Designing a minibinder against a NUDIX hydrolase

An arginine on one strand of the target pairs with three aspartates of the starting binder, making it the most distinctive residue of this site. The target is a NUDIX hydrolase from Bacteroidota, possibly one domain of it, and the binder has 73 residues. Every structure and every effect on binding here is computed by a predictive model, not measured.

Target: MAKQNVSLKARLILYYKGQILLLKQTKPNGGNYTLVGGNVESDESAKQSLIRESFEEAGITIREEDLHLVHVRHKLDEDKHRIVLYFKAYKWEGKLKARETHKFKEAEWFFLEELPKNLTNTVRHVLDEYRKGHLYSEFTDLKGRPSVAVTAPKKTEPGLSTKTERPVPDKKPKTKDGKGK

Starting binder: QLTLDESKFEEPIGPNAFLENIEKAYGKNSKIYIIAKEVFDEAIEAGIIDDDDFDPDDFEKALRLINERLKKV

Computed backbone of the complex, before any changes:
């Protein structure tokens, strides 16, 4: 019986003018900020899962062609493989709000340079790797072997941020399809 | 012989609920809670336990790590 123990998740980096959307979990469900998304069910693709979760959790509709894979995290936990696919989107439709209120208290935008202190440790690490241009990161818990990040081809992406280009929004960003992002 | 077992936990269990169940059962000043918090927080920071994907395997690993530390007390 050669069965692999594998879990697959998809997470959303919803991007708007240097900001990403985070959901704040209710205390029984973690009490931290995290990304939209969750388990990929057996009858759906990763993109289909994320489209479904985006509506269920945040009330937004994202087209499949607007989801772009930007990072993969692979955790080998003894004999269990955990794979998380991180997709970026900058276009959506619908009025953004936290849904499934037994799980999430609020949806809030954060500048990538000012992420909240109570962000999950895993998402914080992934966002740091993403900002460095890494496409792949891993953690291996086999006798304490550390994970190794895989660097993206560095050619053209000007991942350089200028500190001064960031407006601080006093209110929620527009939820209307802005087009051309 | 201090041990922490599954009977102290109510579902669903997220990472913060894990420590809250122990705190409720033993009190925040108990040796069991103090050790559990230290071990759990260390495991999360090191990435050994995933606070964004806390599942039954993480739950059992957390129990094992804490009980291993408790035996050394």

That arginine is target Arg82, and its partners are binder Asp53, Asp55 and Asp58. Nearby, binder Asp52 forms a salt bridge with target Arg11. Each trial alters the working design, meaning the best binder so far, and is compared with it.

Trial 1. The Glu20Lys, Asp51Val, Asp58Asn variant's affinity is estimated to be far lower than the starting design's. The substitutions remove salt bridges to target Lys27 and Arg82, along with the aspartate that hydrogen bonds to the backbone of target Asn121 and Thr122. The variant cannot be placed reliably, and any of these losses could be responsible.

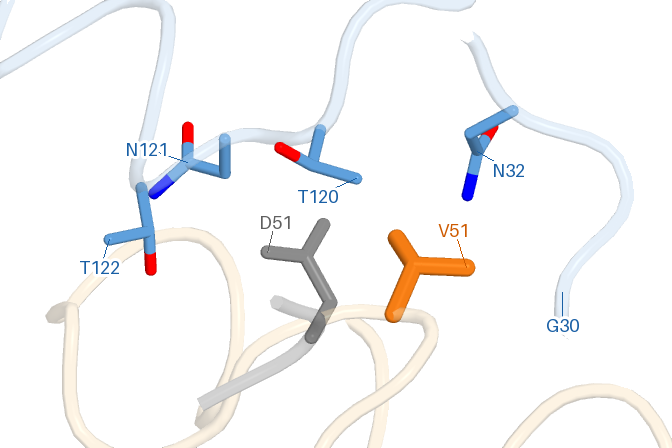
Asp51Val, laid onto the earlier pose near target Thr120, Asn121 and Thr122, with the old side chain gray, the new one orange and target residues blue. These views use one predicted model apiece and draw its polar contacts as dashes; the discussion ignores those that don't recur across predictions.

Trial 2. The variant carrying Glu10Lys and Ile13Lys is predicted to associate more readily. Neither original loop residue has a steady target contact, and of the new ones only Lys13 grazes target Pro28 and Asn29. Elsewhere, binder Lys61 gains packing against target Glu78, while binder Asp50 loses its salt bridge to target Arg73. These contacts do not clearly explain the gain. Both lysines enter the working design.

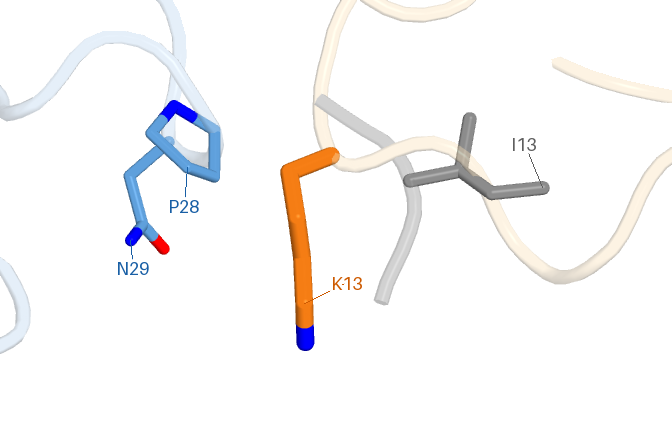
Ile13Lys beside target Pro28 and Asn29.

Trial 3. With Asn16Tyr, the binder is expected to hold the target far less firmly. In the binder's first helix, Asn16 hydrogen bonds to the backbone of target Gly30. Tyrosine instead rests against target Asn32, and binder Lys61 and Arg64 lose their contacts with target Glu78. We infer that a short amide reaches this backbone in a way a bulky ring cannot.

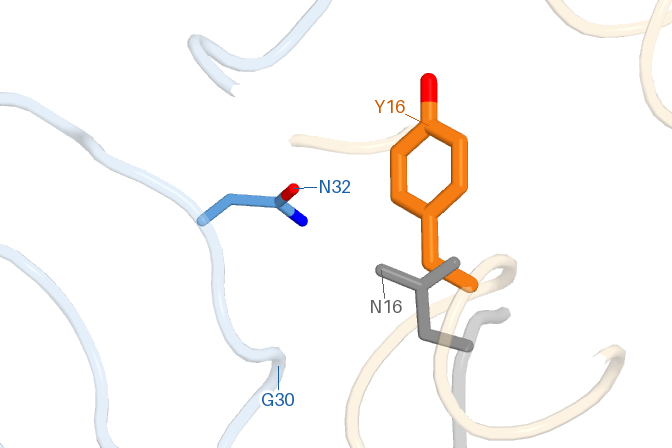
Asn16Tyr with target Gly30 and Asn32.

Trial 4. If we introduce Lys13Asp, Glu20Tyr and Ile48Met, we see much looser predicted binding. Asp13 loses the light touch on target Pro28 and Asn29, while Tyr20 moves from target Lys27 to pack on Pro28. Met48 lies against target Asp141 and Gly144 but lacks the isoleucine's backbone hydrogen bond to target Lys75. The new packing apparently fails to offset the losses, though we cannot apportion blame.

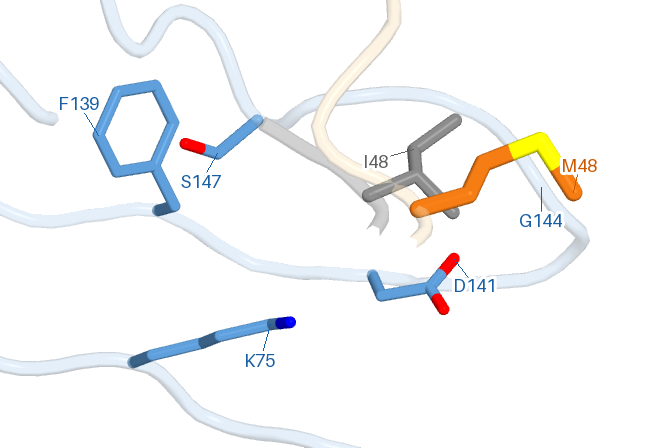
Ile48Met near target Lys75, Phe139, Asp141 and Gly144.

Trial 5. The Asp58Trp variant's affinity is estimated to be far below the working design's. Asp58, in the binder's third helix, bridges to target Arg82 despite sitting near the like charge of target Asp77. Tryptophan yields no dependable model of the complex. Lost charge pairing, added bulk or both probably outweigh any relief from repulsion.

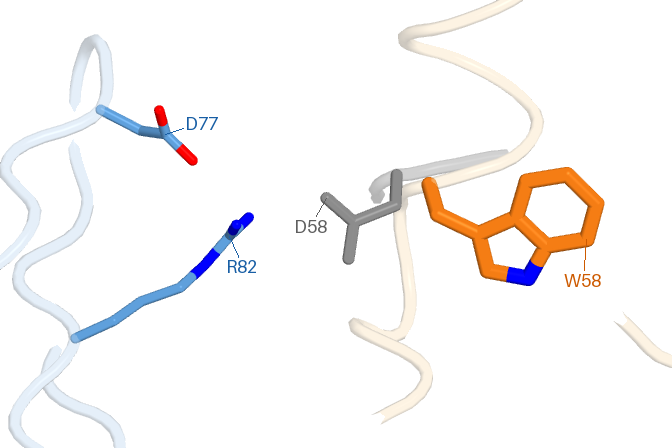
Asp58Trp beside target Asp77 and Arg82.

Trial 6. The variant combining Lys13Gln, Glu45Trp and Gly47Ala is predicted to associate much less readily. Binder Lys13 and Glu45 only brush the target, whereas the backbone of Gly47 hydrogen bonds to target Lys75. Glycine permits loop conformations that alanine disfavors, which may matter here, but the variant's position is too uncertain to tell.

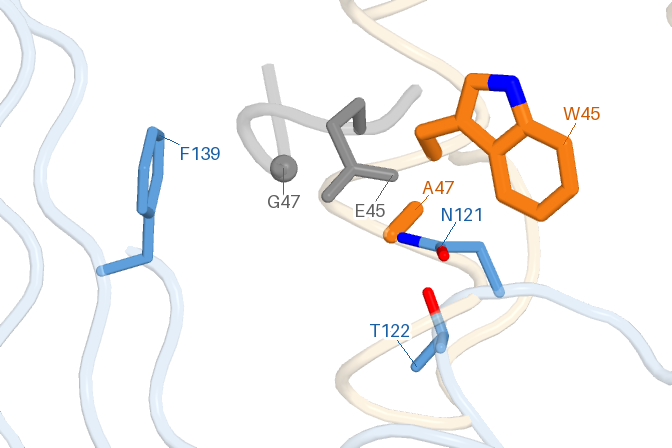
Glu45Trp and Gly47Ala, laid onto the earlier pose near target Asn121, Thr122 and Phe139.

Trial 7. With Asp55Leu, the binder is expected to hold the target less firmly. This loop aspartate forms salt bridges with both target Lys80 and Arg82. Leucine packs against Arg82 but can pair with neither charge, suggesting that nonpolar contact is a poor exchange for a carboxylate here.

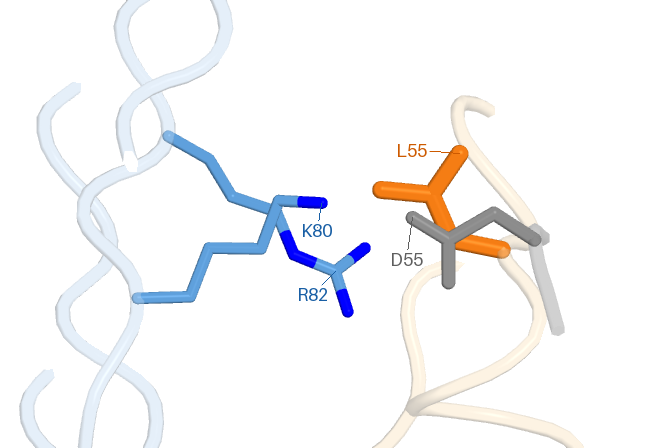
Asp55Leu with target Lys80 and Arg82.

Trial 8. If we introduce Gly14Ser, we see tighter predicted binding. The loop glycine has no steady target contact, while serine hydrogen bonds to the backbone of target Gly30, joining binder Asn16. A small hydroxyl plausibly adds an anchor without crowding. Although binder Asp52 loses a backbone hydrogen bond to target Lys9, and Lys61 its packing on target Glu78, Ser14 joins the working design.

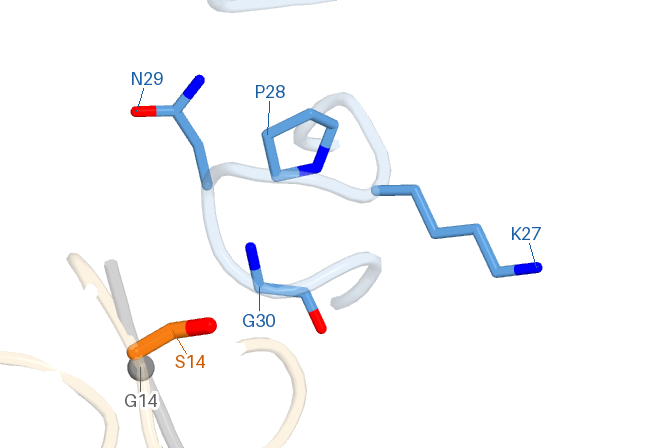
Gly14Ser beside the target stretch from Lys27 to Gly30.

Trial 9. The Asn16Gln, Ile48Trp variant's affinity is estimated to be far lower. Glutamine still packs on target Gly30 but loses the hydrogen bond. Trp48 keeps its backbone bond to target Lys75 and shifts its packing from target Pro146 to Asp141, while binder Gly47 loses its bond to Lys75 and Asp57 its bridge to target Lys80. Despite new contacts elsewhere, the larger side chains seem to fit less well, though neither is tested alone.

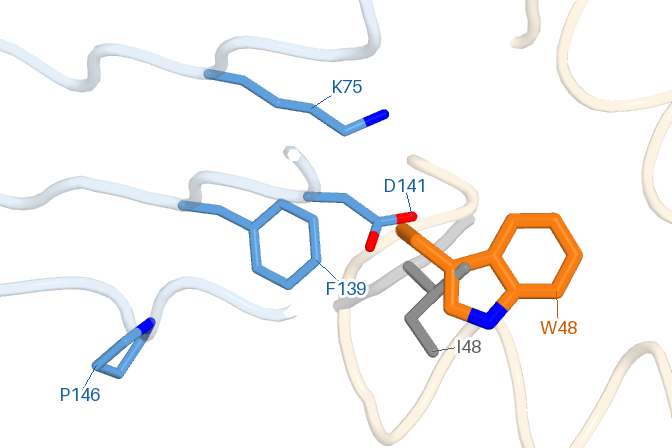
Ile48Trp near target Lys75, Phe139, Asp141 and Pro146.

Trial 10. The variant with Glu11Ser, Ser14Gly and Ala46Lys is predicted to associate less readily. Binder position 11 makes no steady contact in either form, and position 46 only skims target Phe139. Restoring glycine removes the hydrogen bond to target Gly30, the likeliest cause given trial 8.

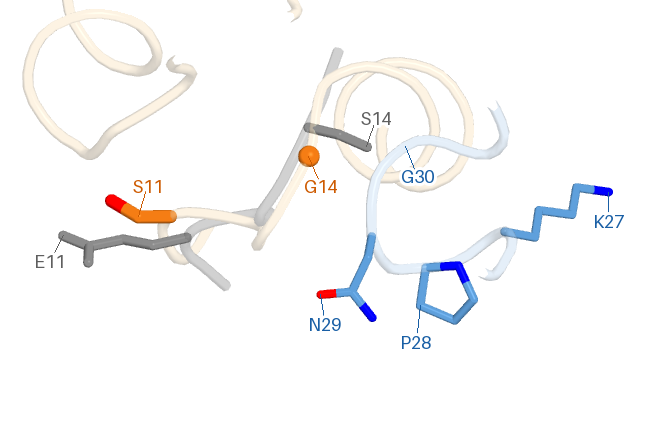
Ser14Gly and Glu11Ser, shown with target Lys27 through Gly30.

Trial 11. With Glu45Ala, the binder is expected to hold the target about as firmly. Both side chains, on the second helix, make only glancing contact with target Asn121, so this carboxylate appears to contribute little. The working design keeps Glu45.

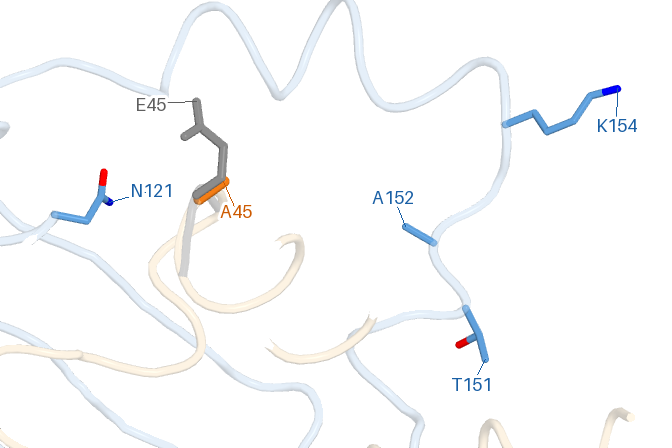
Glu45Ala with target Asn121, Thr151, Ala152 and Lys154.

Trial 12. If we introduce Lys61Tyr, we see looser predicted binding. From the third helix, Lys61 bridges to target Asp77 and Asp141, although it lies close to the positive charge of target Lys75. Tyrosine trades both bridges for packing on target Leu142, and binder Gly47 loses its bond to Lys75. This acidic patch seems to prefer a positive partner.

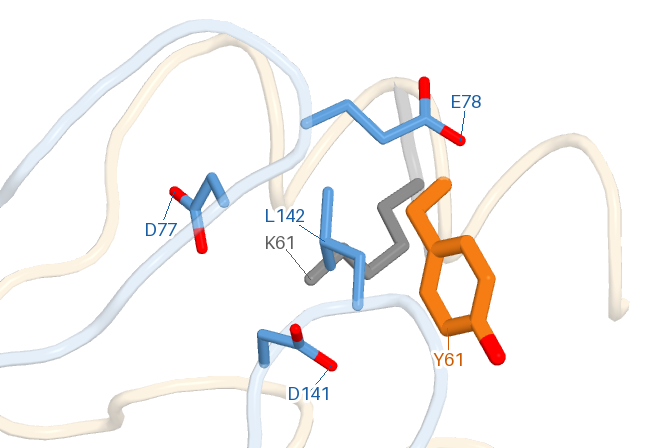
Lys61Tyr near target Asp77, Glu78, Asp141 and Leu142.

Trial 13. The Asp53Asn, Lys61Pro variant's affinity is estimated to be far lower, and no trustworthy arrangement of the complex emerges. Asparagine removes the charge that pairs with target Lys9 and Arg82. Proline removes the charge facing target Asp77 and Asp141 and may also distort the third helix. Either could account for the result.

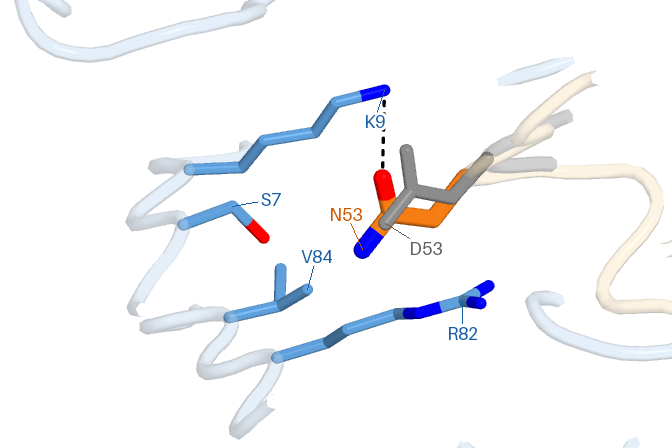
Asp53Asn with target Ser7, Lys9, Arg82 and Val84.

Trial 14. The variant carrying Ser14Gln, Ile44Leu and Asp50Thr is predicted to associate much less readily. All three original residues make hydrogen bonds: Ser14 to target Gly30, Ile44 through its backbone to target Asn121, and Asp50 to target Thr122. The variant has no reliable placement, so we cannot say which bonds survive.

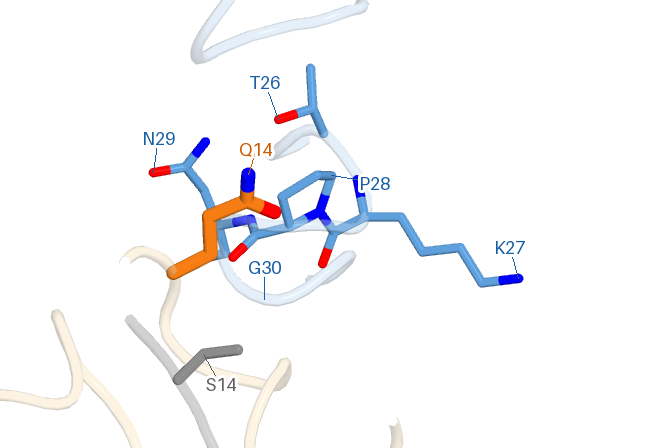
Ser14Gln, laid onto the earlier pose beside target Thr26 through Gly30.

Trial 15. With Lys13Glu and Asp58Tyr, the binder is expected to hold the target far less firmly. Glu13 packs on target Asn29, and Tyr58 lies against target Arg82 without a salt bridge. Binder Asp53 also loses its backbone bond to Arg82, and Lys61 its bridge to target Asp141. This agrees with trial 5 in favoring aspartate at 58, although Glu13 may contribute.

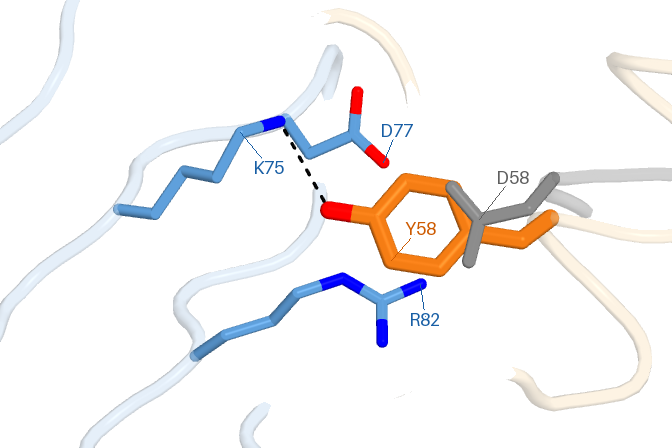
Asp58Tyr near target Lys75, Asp77 and Arg82.

Trial 16. If we introduce Thr3Lys, Phe40Met and Leu63Lys, we see tighter predicted binding. These positions, in a loop and the second and third helices, make no steady target contact before or after, and binder Asp53 even loses its backbone bond to target Arg82. The contacts offer no explanation, though an effect on the binder's own fold is possible. All three enter the working design.

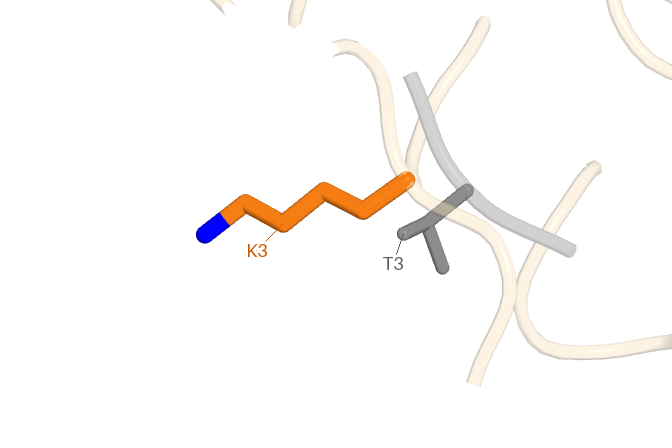
Thr3Lys, with no target residue close enough to be drawn.

Trial 17. The Gly47Ser, Asp51Asn, Lys61Tyr variant's affinity is estimated to be far lower, and the model cannot settle on how it docks. The substitutions alter the glycine bonded to target Lys75, the aspartate bonded to target Asn121 and Thr122, and the lysine facing the acidic patch. Lys61Tyr alone costs less in trial 12, so the loop changes probably add to the damage.

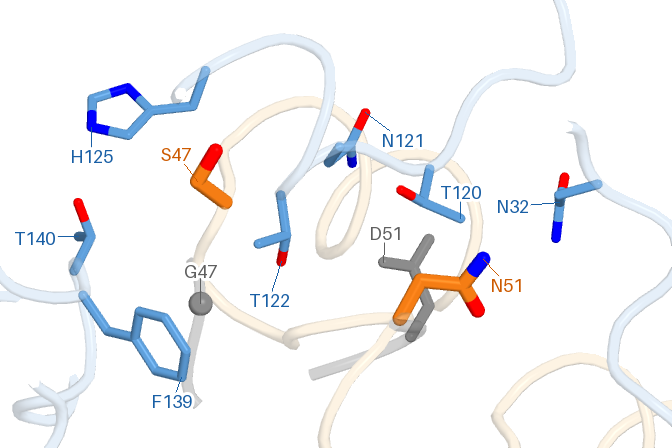
Asp51Asn and Gly47Ser near target Thr120, Asn121, Thr122 and Phe139.

Trial 18. The variant with Glu20Pro and Glu45Ile is predicted to associate much less readily. Proline loses the salt bridge to target Lys27 and may disrupt the first helix. Ile45 still only brushes target Asn121, while binder Ile48 loses its packing on target Phe139. Since position 45 tolerates alanine, proline is the stronger suspect, though it is not isolated.

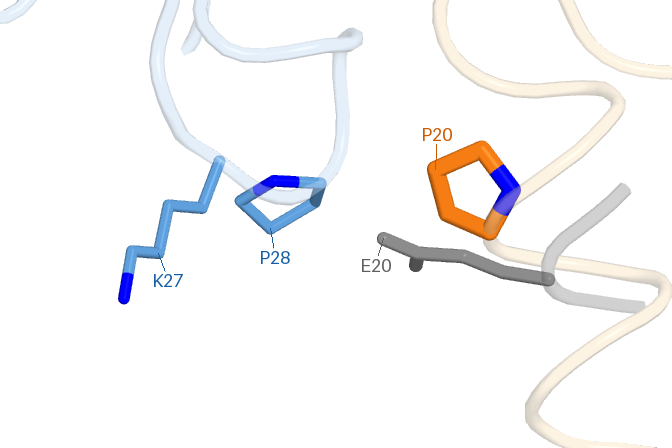
Glu20Pro beside target Lys27 and Pro28.

The best design comes from trial 16 and carries Thr3Lys, Glu10Lys, Ile13Lys, Gly14Ser, Phe40Met and Leu63Lys. Its interface is modelled with confidence, and its predicted binding is far stronger than the starting design's.

Final binder: QLKLDESKFKEPKSPNAFLENIEKAYGKNSKIYIIAKEVMDEAIEAGIIDDDDFDPDDFEKAKRLINERLKKV

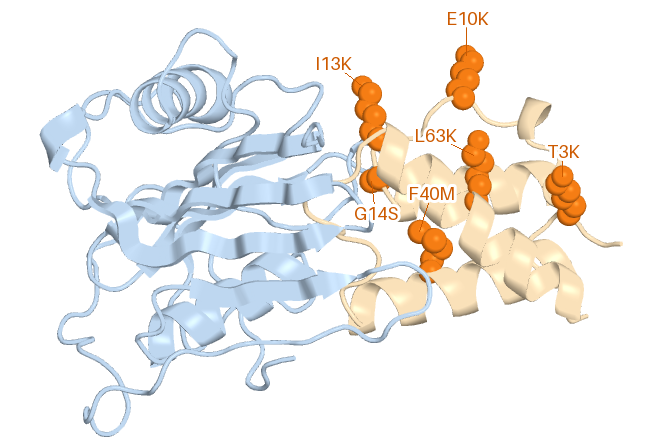
The whole final complex, with the target pale blue, the binder pale orange and side chains that differ from the start as orange spheres.

What does this target want? The predictions favor carboxylates facing its basic residues: binder Asp52 at Arg11, Asp53 at Lys9 and Arg82, Asp55 at Lys80 and Arg82, Asp57 at Lys80, Asp58 at Arg82, and Glu20 at Lys27. Of these, only Asp55 and Asp58 are tested singly. The target's acidic patch calls for the opposite charge, with binder Lys61 at Asp77 and Asp141, and the untested Arg64 at Glu78.

The predictions also favor small polar side chains, binder Ser14 and Asn16, against the backbone of target Gly30. Binder Asp50 and Asp51 bond to the target around Asn121 and Thr122, while Ile44, Gly47 and Ile48 supply backbone bonds to target Asn121 and Lys75; the case for keeping these rests on combined substitutions. What the predictions disfavor is trading a salt bridge or a short hydrogen bond for hydrophobic bulk, and probably placing proline in a helix. Apart from Ser14, the gains arise at positions with little or no target contact, so the margins are worth exploring while the charged core stays intact.